# Side-chain chemistry at a nanobody interface with 6-carboxy-5,6,7,8-tetrahydropterin synthase

A surface that mixes histidines, small residues and exposed backbone with a few hydrophobic side chains poses a chemical problem: a binder must cover the nonpolar parts without stranding polar groups away from water. The site considered here, on 6-carboxy-5,6,7,8-tetrahydropterin synthase from Nitrospirota, spreads such a mixture across strands and loops. The binder is a 118-residue nanobody.

Target sequence: MYEIKVITTISAAHSLRNYPGDCKNIHGHNYKVEVVMQSEGLDNLGMAIDFRMLRQEIERLLQTLDHTYINDKPPFDTINPTAENLSQWIYDTLSKKLNRDIARVCRVNVWENENSSASYFD

Starting nanobody: QVQLVESGGGLVQPGGSLRLSCAASGFTFSDSFMIWVRQAPGKGPEWIAYIFPNGGSGRDDSTKGRFTISRDNAKNTLYLQMTSLKPEDTALYYCARDDLDHGEIDYRGPGTQVTVSS

Predicted starting complex, target first:
């Protein structure tokens, strides 16, 4: 098995509805997003997936959140934009575009800061 | 040293308008995530509006579109345009820098008083 990882960052604001502390207020994060794919094989060039294509798809998705208030963007207009919910949403969305016969998205990690992250995985 | 100094407050009649300014120094303002916060007597702080370095901005629903945040990176100045002011908008208004690495305010100004009264 091969693992392929791409890391990118966005800056976005959010708030957590009904939270009893300061996170209920609008605040920002430099989010780090790591997308991990697994592959059972390689192509004729010895690659599991093209890093440039993978990065482009990740960036296309994340640009819809970058420099925005995430709570205004579906599905986060109805569910709280926690790191957990972001990781699952990114995982589900990218899986539909990127999964193939021998390669799939297997994990998405979302860091709100250097020390705190949430993951969604198989 | 980081400094944030607000101005433009004062006494205004209901329905009036004010433009608040926040002069910034001691940091790279053009790279900063900035917010406006207000605090009325006897109430907790209320986050009103935010703006990213690239100008991407918005506001909390509490002001229902009456307030608009903006920035002039060449002048190191943050603005809050307030319209259709109501007595419940009476508060101390201050600007703040939000530390995106920790998701919290790390610097704020002393504030400018806005009083909406007949």
């Amino acid at each position: 098995m091969y693992e392929i990882k791409v890391i990118t960052t966005i800056s976005a604001a959010h708030s957590l509805r009904n939270y009893p502390g300061d996170c209920k207020n609008i605040h920002g994060h430099n989010y780090k997003v790591e997308v991990v794919m697994q592959s059972e094989g390689l192509d004729n060039l010895g690659m599991a997936i093209d890093f440039r294509m993978l990065r482009q798809e990740i960036e296309r998705l994340l640009q819809t959140l970058d420099h925005t208030y995430i709570n205004d963007k579906p599905p986060f207009d109805t569910i709280n934009p926690t790191a957990e919910n972001l990781s699952q949403w990114i995982y589900d969305t990218l899986s539909k575009k990127l999964n193939r016969d021998i390669a799939r998205v297997c994990r998405v990690n979302v860091w709100e800061n250097e020390n705190s992250s949430a993951s969604y995985f198989d | 040293q980081v400094q944030l100094v607000e101005s433009g407050g004062g006494l205004v009649q209901p329905g009036g308008s004010l433009r608040l300014s926040c002069a910034a120094s001691g940091f790279t303002f053009s790279d900063s995530f900035m917010i406006w916060v207000r605090q009325a007597p006897g109430k907790g702080p209320e986050w009103i509006a935010y703006i990213f370095p690239n100008g991407g901005s918005g506001r909390d629903d509490s002001t229902k579109g009456r307030f608009t945040i903006s920035r002039d990176n060449a002048k190191n100045t943050l603005y809050l345009q307030m319209t259709s002011l109501k007595p419940e908008d009476t508060a101390l208004y201050y600007c703040a820098r939000d530390d995106l690495d920790h998701g919290e305010i790390d610097y704020r100004g002393p504030g400018t008083q806005v009083t909406v009264s007949s």

All structures and changes in binding described here come from computation rather than experiment. Numbering is sequential along each chain and follows no antibody scheme. Each mutant is made from, and compared with, the best design so far, called the baseline.

## 1. N54G and L100G

The binder's Asn54, in CDR2, rests against target His67. Its Leu100, in CDR3, covers target Gly28, His29 and Asn30 and shares a backbone hydrogen bond with Asn30. Predicted affinity following both replacements turns out lower. The mutant has no reliably modelled position on the target. Lost packing or added loop flexibility could be responsible, at either site.

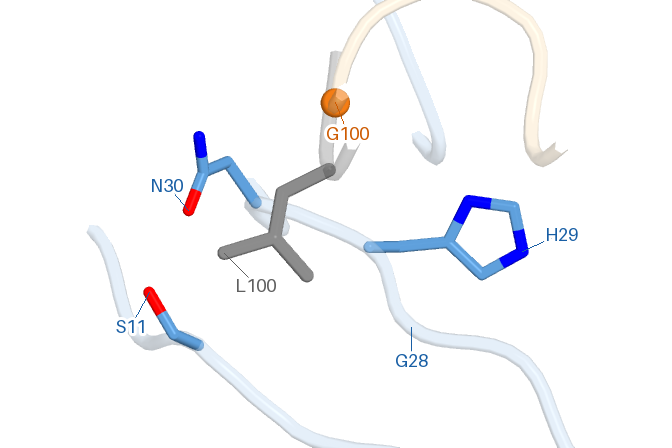
L100G laid onto the earlier pose, with the old side chain in gray, the new residue in orange and target Ser11, Gly28, His29 and Asn30 in blue. Dashes in these pictures mark polar contacts in a single prediction; the text counts only contacts that most of the models share.

## 2. L100M

The same leucine, lying on the target strand from Gly28 to Asn30, becomes methionine. This mutant is predicted to bind more tightly and becomes the baseline. Met100 keeps the backbone bond and the contacts with target Gly28 and His29, and trades packing against Asn30 for Ser11. Its longer, unbranched side chain probably reaches further across the strands while remaining nonpolar.

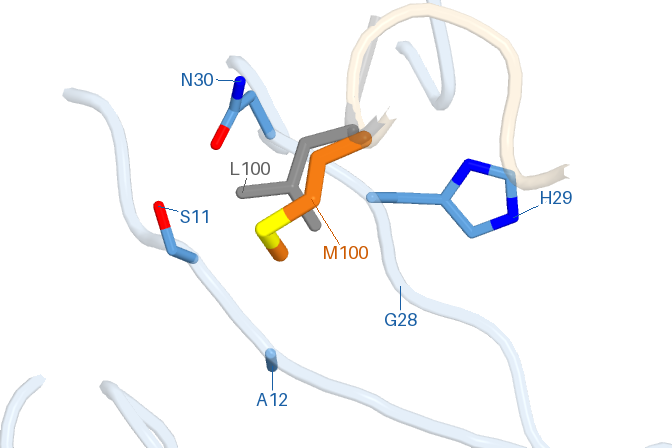
L100M beside target Ser11, Ala12, Gly28, His29 and Asn30.

## 3. M100Q

Glutamine replaces Met100, which touches target Ser11, Gly28 and His29. Relative to the baseline, this makes the predicted interaction weaker. No dependable bound arrangement emerges. The side chains are similar in length, so the cost may lie in withdrawing a polar amide from water.

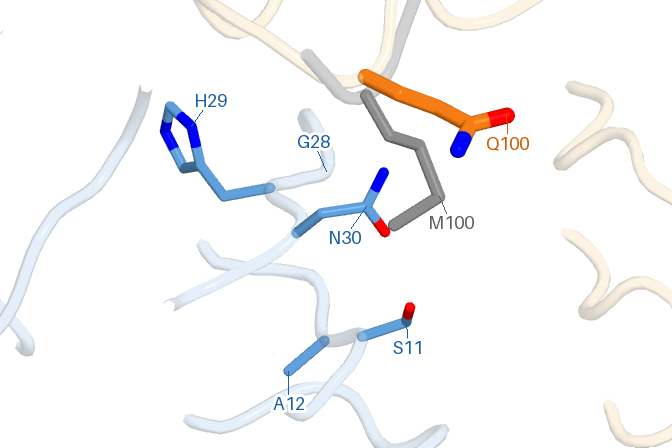
M100Q laid onto the earlier pose, near target Ser11, Gly28, His29 and Asn30.

## 4. F52L

Phe52, in CDR2, spans the target's strand residues Ala12 and Ala13 and loop residues His67 and Thr68. Computed affinity with leucine here turns out lower. The mutant's placement is uncertain, but leucine plausibly lacks the broad, flat face needed to cover both segments.

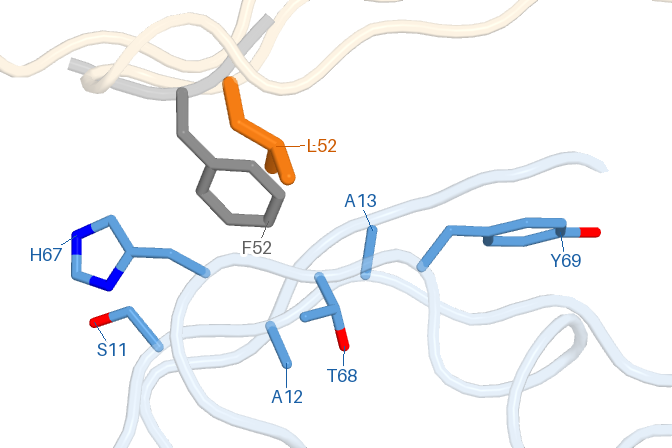
F52L among target Ala12, Ala13, His67 and Thr68.

## 5. Y50T

Tyr50, also in CDR2, lies against the target's loop residues Ile26 and Tyr69. The threonine mutant is predicted to bind far less tightly than the baseline. Its contacts cannot be assigned with confidence, although such a short side chain probably leaves this hydrophobic patch uncovered.

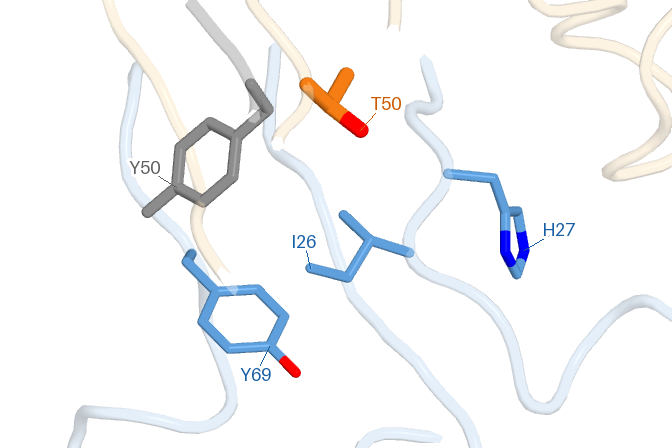
Y50T beside target Ile26, His27 and Tyr69.

## 6. G103Q

Gly103, in CDR3, only grazes target His27, Gly28 and His29. Replacing it with glutamine makes the modelled interaction weaker. Gln103 nevertheless meets target His27 and His29 and hydrogen-bonds to His29, Asn113 and the Glu112 backbone. Binder Phe33 and Met100 also gain contacts. These additions do not explain the loss, which may reflect the cost of desolvating glutamine or reshaping the loop.

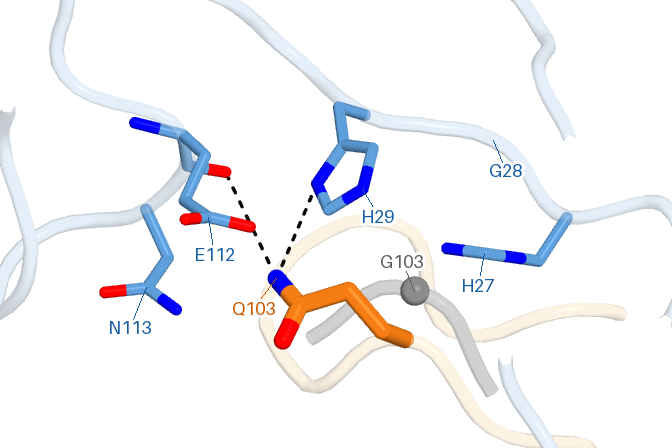
G103Q with target His27, His29, Glu112 and Asn113.

## 7. N54H and M100F

Asn54 adjoins target His67, and Met100 covers target Ser11, Gly28 and His29. Predicted affinity following the two replacements is essentially unchanged, and the baseline stays. His54 still meets His67, while Phe100 retains methionine's contacts and adds packing against target Ala12 and Asn30. There seems to be room for both rings, without net benefit.

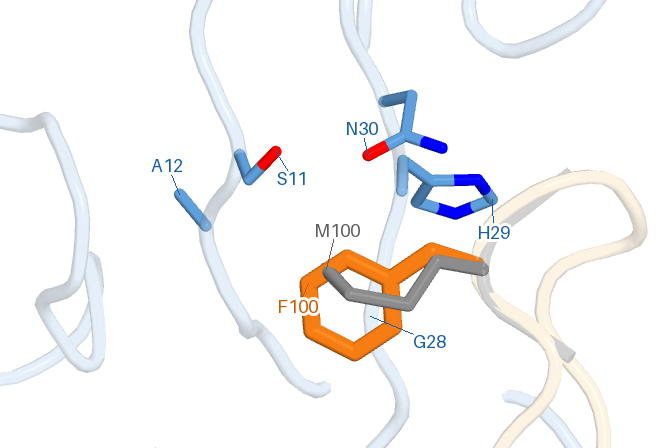
M100F against target Ser11, Ala12, Gly28, His29 and Asn30.

## 8. N54T and M100K

The same binder pair, facing target His67 and the strands respectively, becomes threonine and lysine. This mutant is expected to bind far less tightly. It adopts no convincing pose. Burying lysine's charge is a plausible cause, consistent with M100Q, but the threonine may contribute.

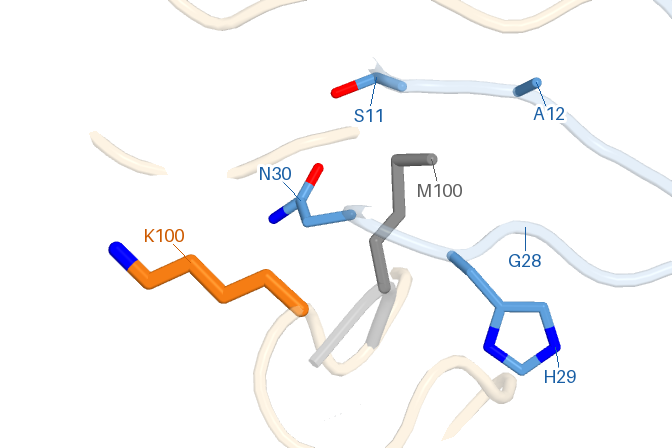
M100K near target Ser11, Ala12, Gly28, His29 and Asn30.

## 9. G56N and D101S

Gly56, in CDR2, has no persistent contact with the target, whereas Asp101, in CDR3, hydrogen-bonds to target Asn30. Together the replacements make the predicted interaction stronger, and both are carried forward. Asn56 hydrogen-bonds to the backbone of target His67, while Ser101 merely brushes target Asn30 and Asn113. The gain could come from the new bond, the removal of an interfacial charge, or both.

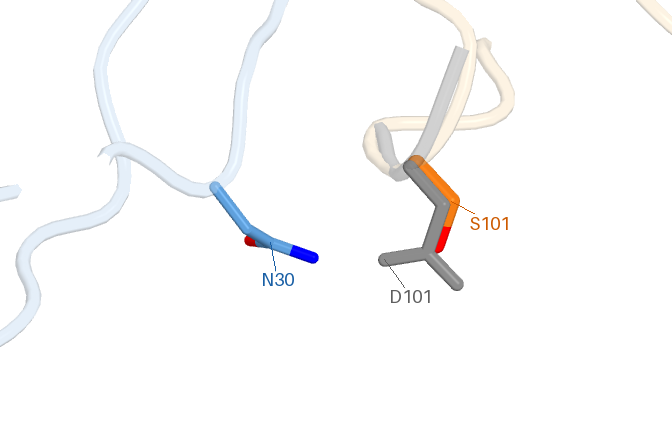
D101S beside target Asn30.

## 10. F52H

Histidine takes the place of Phe52 against target Ala12, Ala13, His67 and Thr68. Computed affinity turns out much lower. No trustworthy complex is obtained. An aromatic ring alone appears insufficient, perhaps because imidazole is too small and polar for the alanine surface.

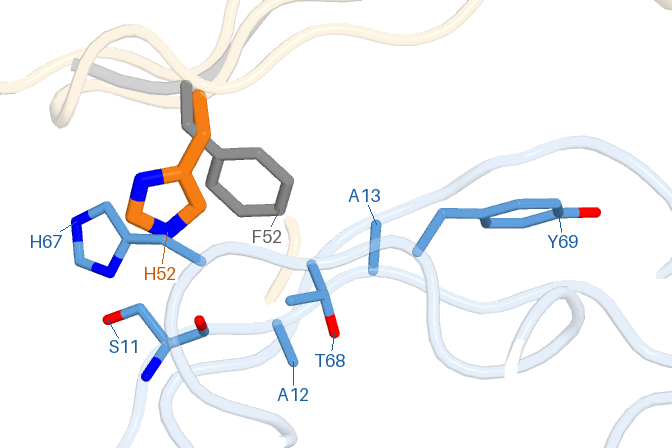
F52H laid onto the earlier pose, near target Ala12, Ala13, His67 and Thr68.

## 11. M100E

Met100, which contacts target Ser11, Gly28 and His29 and bonds to the Asn30 backbone, becomes glutamate. The mutant is predicted to bind less tightly. Glu100 loses that bond and only skims target Gly28, His29, Asn30 and Glu112, although binder Trp47 gains contact with target Tyr69. A carboxylate probably resists burial here, particularly near another glutamate.

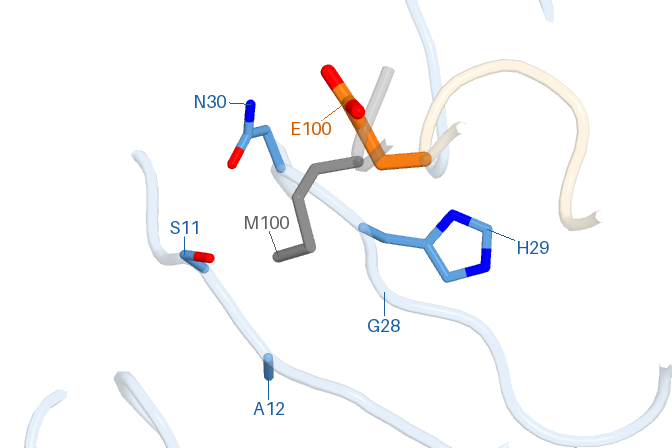
M100E near target Ser11, Ala12, Gly28, His29 and Asn30.

## 12. D98I

In the baseline, Asp98 of CDR3 leans on target His27 and hydrogen-bonds to the Gly28 backbone. Isoleucine makes the modelled interaction stronger and is retained. Ile98 packs against target Ile26, as binder Ile35 now does too. The binder's Trp47 reaches target Tyr69, and its Gly103 forms a backbone hydrogen bond with target Gly28. The replacement seems to extend a hydrophobic cluster around Ile26 while Gly28 finds an uncharged partner.

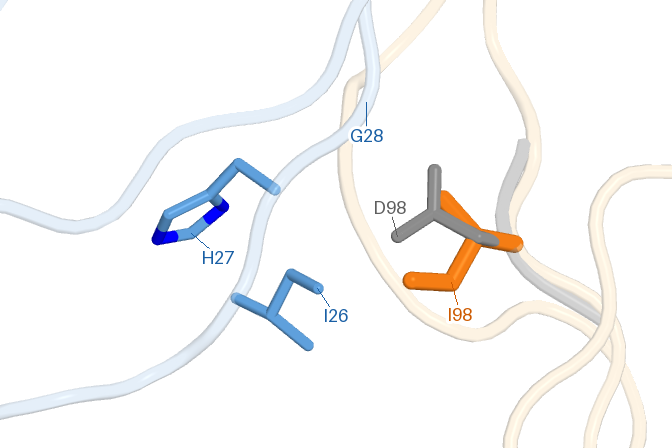
D98I beside target Ile26, His27 and Gly28.

## 13. F52T

Phe52 still bridges target Ala12 and Ala13 to His67 and Thr68. Predicted affinity following replacement by threonine turns out much lower. Thr52 keeps the loop contacts and hydrogen-bonds to the His67 backbone but loses both alanines, while binder Phe33 picks up target Ser11, Ala12 and His67. Neither adjustment appears to compensate for the missing phenyl ring.

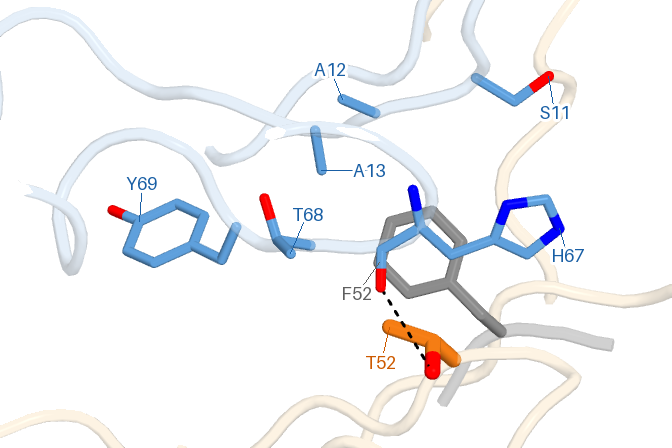
F52T among target Ala12, Ala13, His67 and Thr68.

## 14. M100F

Met100, over target Ser11, Gly28 and His29, now becomes phenylalanine with no accompanying replacement. The mutant is predicted to bind about as tightly as the baseline, so methionine stays. The ring adds packing against target Ala12 and Asn30, and binder Phe33 meets target Ile26, but the backbone bond to Asn30 is absent. Either large nonpolar side chain seems adequate, and both reach Ser11.

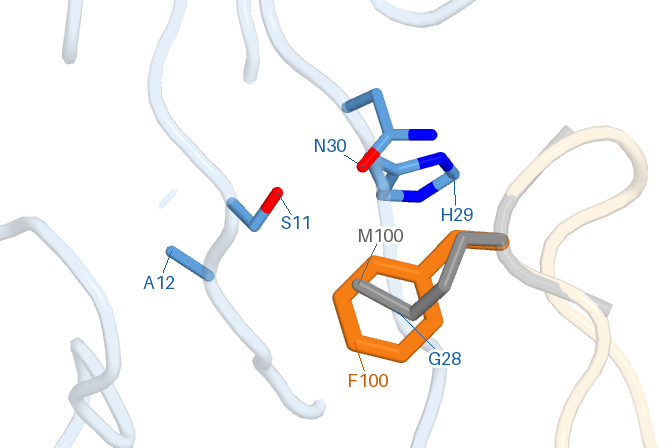
M100F with target Ser11, Ala12, Gly28, His29 and Asn30.

## 15. G103T

The backbone of Gly103 now hydrogen-bonds to target His27 and to the Gly28 backbone. Relative to the baseline, threonine makes the computed interaction weaker. Thr103 touches target His29, and both bonds disappear. Taken with G103Q, this suggests that a side chain hinders the loop's close fit to the strand.

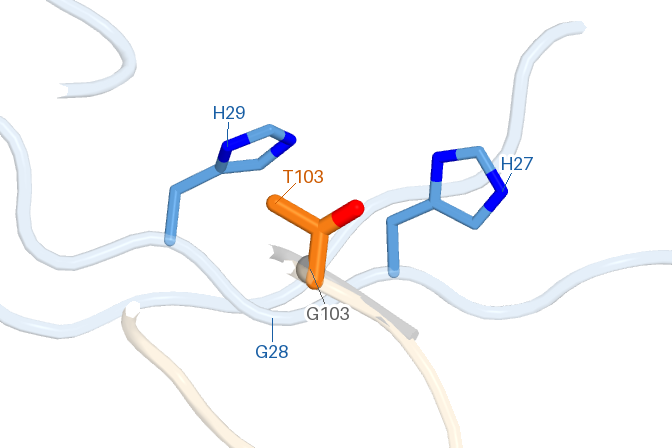
G103T beside target His27, Gly28 and His29.

## 16. I35M and P53Q

Ile35, in CDR1, contacts target Ile26, and Pro53, in CDR2, lies just within reach of target His67. Predicted affinity following these replacements turns out far lower. Met35 still meets Ile26, Gln53 hydrogen-bonds to His67, and binder Phe33 gains target Gly28. However, binder Ile98 parts from Ile26, and Met100 loses target Ser11 and its bond to Asn30. Either a disturbed cluster or the loss of proline's rigidity might shift CDR3.

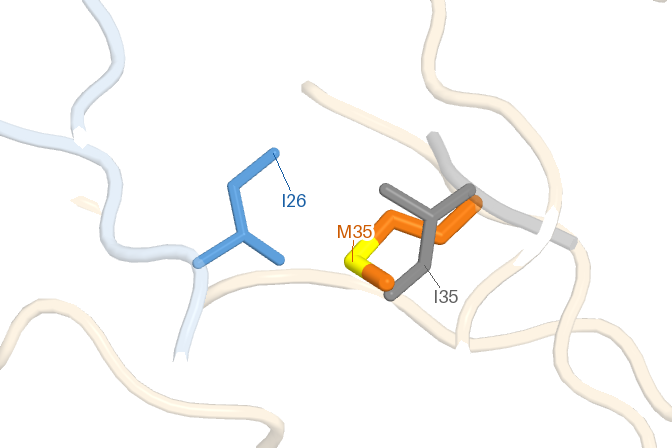
I35M beside target Ile26.

## 17. I98L and M100G

Ile98 rests on target Ile26, and Met100 on target Ser11, Gly28 and His29. The double mutant is expected to bind much less tightly. Leu98 makes only glancing contact with target Ile26, His27 and Gly28. Gly100 keeps the backbone bond to target Asn30 but none of the packing, although binder Phe33 reaches Gly28. Reduced nonpolar burial is the likely cause, but it cannot be apportioned between the replacements.

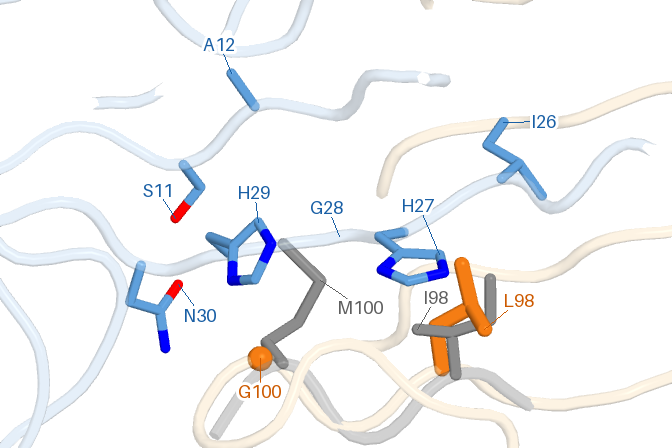
I98L and M100G near target Ser11, Ile26, Gly28, His29 and Asn30.

## 18. E104R

Glu104, in CDR3, has marginal contact with target His27. Arginine makes the predicted interaction neither appreciably stronger nor weaker, and it is not retained. Arg104 is just as peripheral, which probably explains why reversing the charge matters so little.

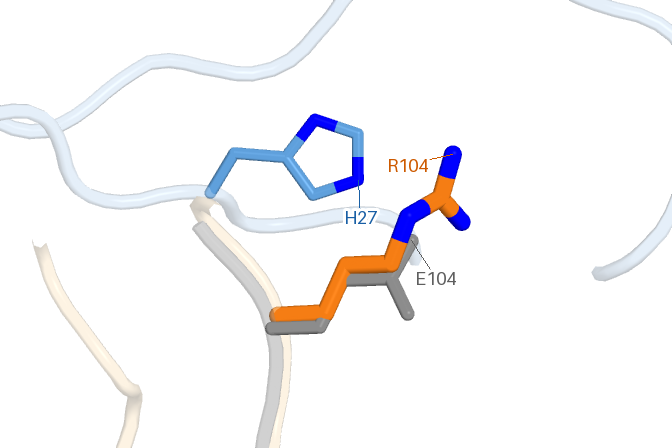
E104R beside target His27.

## The resulting design and the target's preferences

The best design is mutant 12, which carries G56N, D98I, L100M and D101S. It is predicted to bind far more tightly than the starting nanobody, through a confidently modelled interface.

Final nanobody: QVQLVESGGGLVQPGGSLRLSCAASGFTFSDSFMIWVRQAPGKGPEWIAYIFPNGNSGRDDSTKGRFTISRDNAKNTLYLQMTSLKPEDTALYYCARIDMSHGEIDYRGPGTQVTVSS

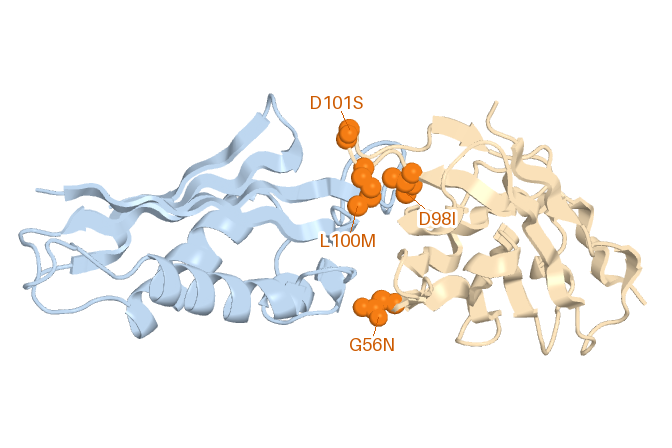
The final complex, with the target in pale blue, the binder in pale orange and the side chains that differ from the start as orange spheres.

The predictions favor nonpolar coverage of three neighboring areas. Binder Ile35, Trp47, Tyr50 and Ile98 gather around target Ile26, with both aromatic residues also reaching Tyr69. Binder position 52 joins the target's Ala12 and Ala13 to its His67 loop, a role that phenylalanine fills better than leucine, histidine or threonine. Binder position 100 calls for a large nonpolar side chain, methionine or phenylalanine, across target Ser11, Gly28 and His29.

The accompanying polar contacts are mostly to the target's backbone: binder Trp47 bonds to target Lys24, Asn56 to His67, Met100 to Asn30 and Gly103 to Gly28. Asn56 is supported only in combination with Ser101, and a modelled salt bridge from binder Asp60 to target Lys24 remains untested.

The predictions argue against shrinking the binder's aromatic residues at 50 and 52, placing aspartate at 98 or a polar or charged side chain at 100, replacing the glycine at 103, or combining I35M with P53Q. Position 104 appears to accept either charge. Added hydrogen bonds are not expected to help when they come at the expense of the central packing.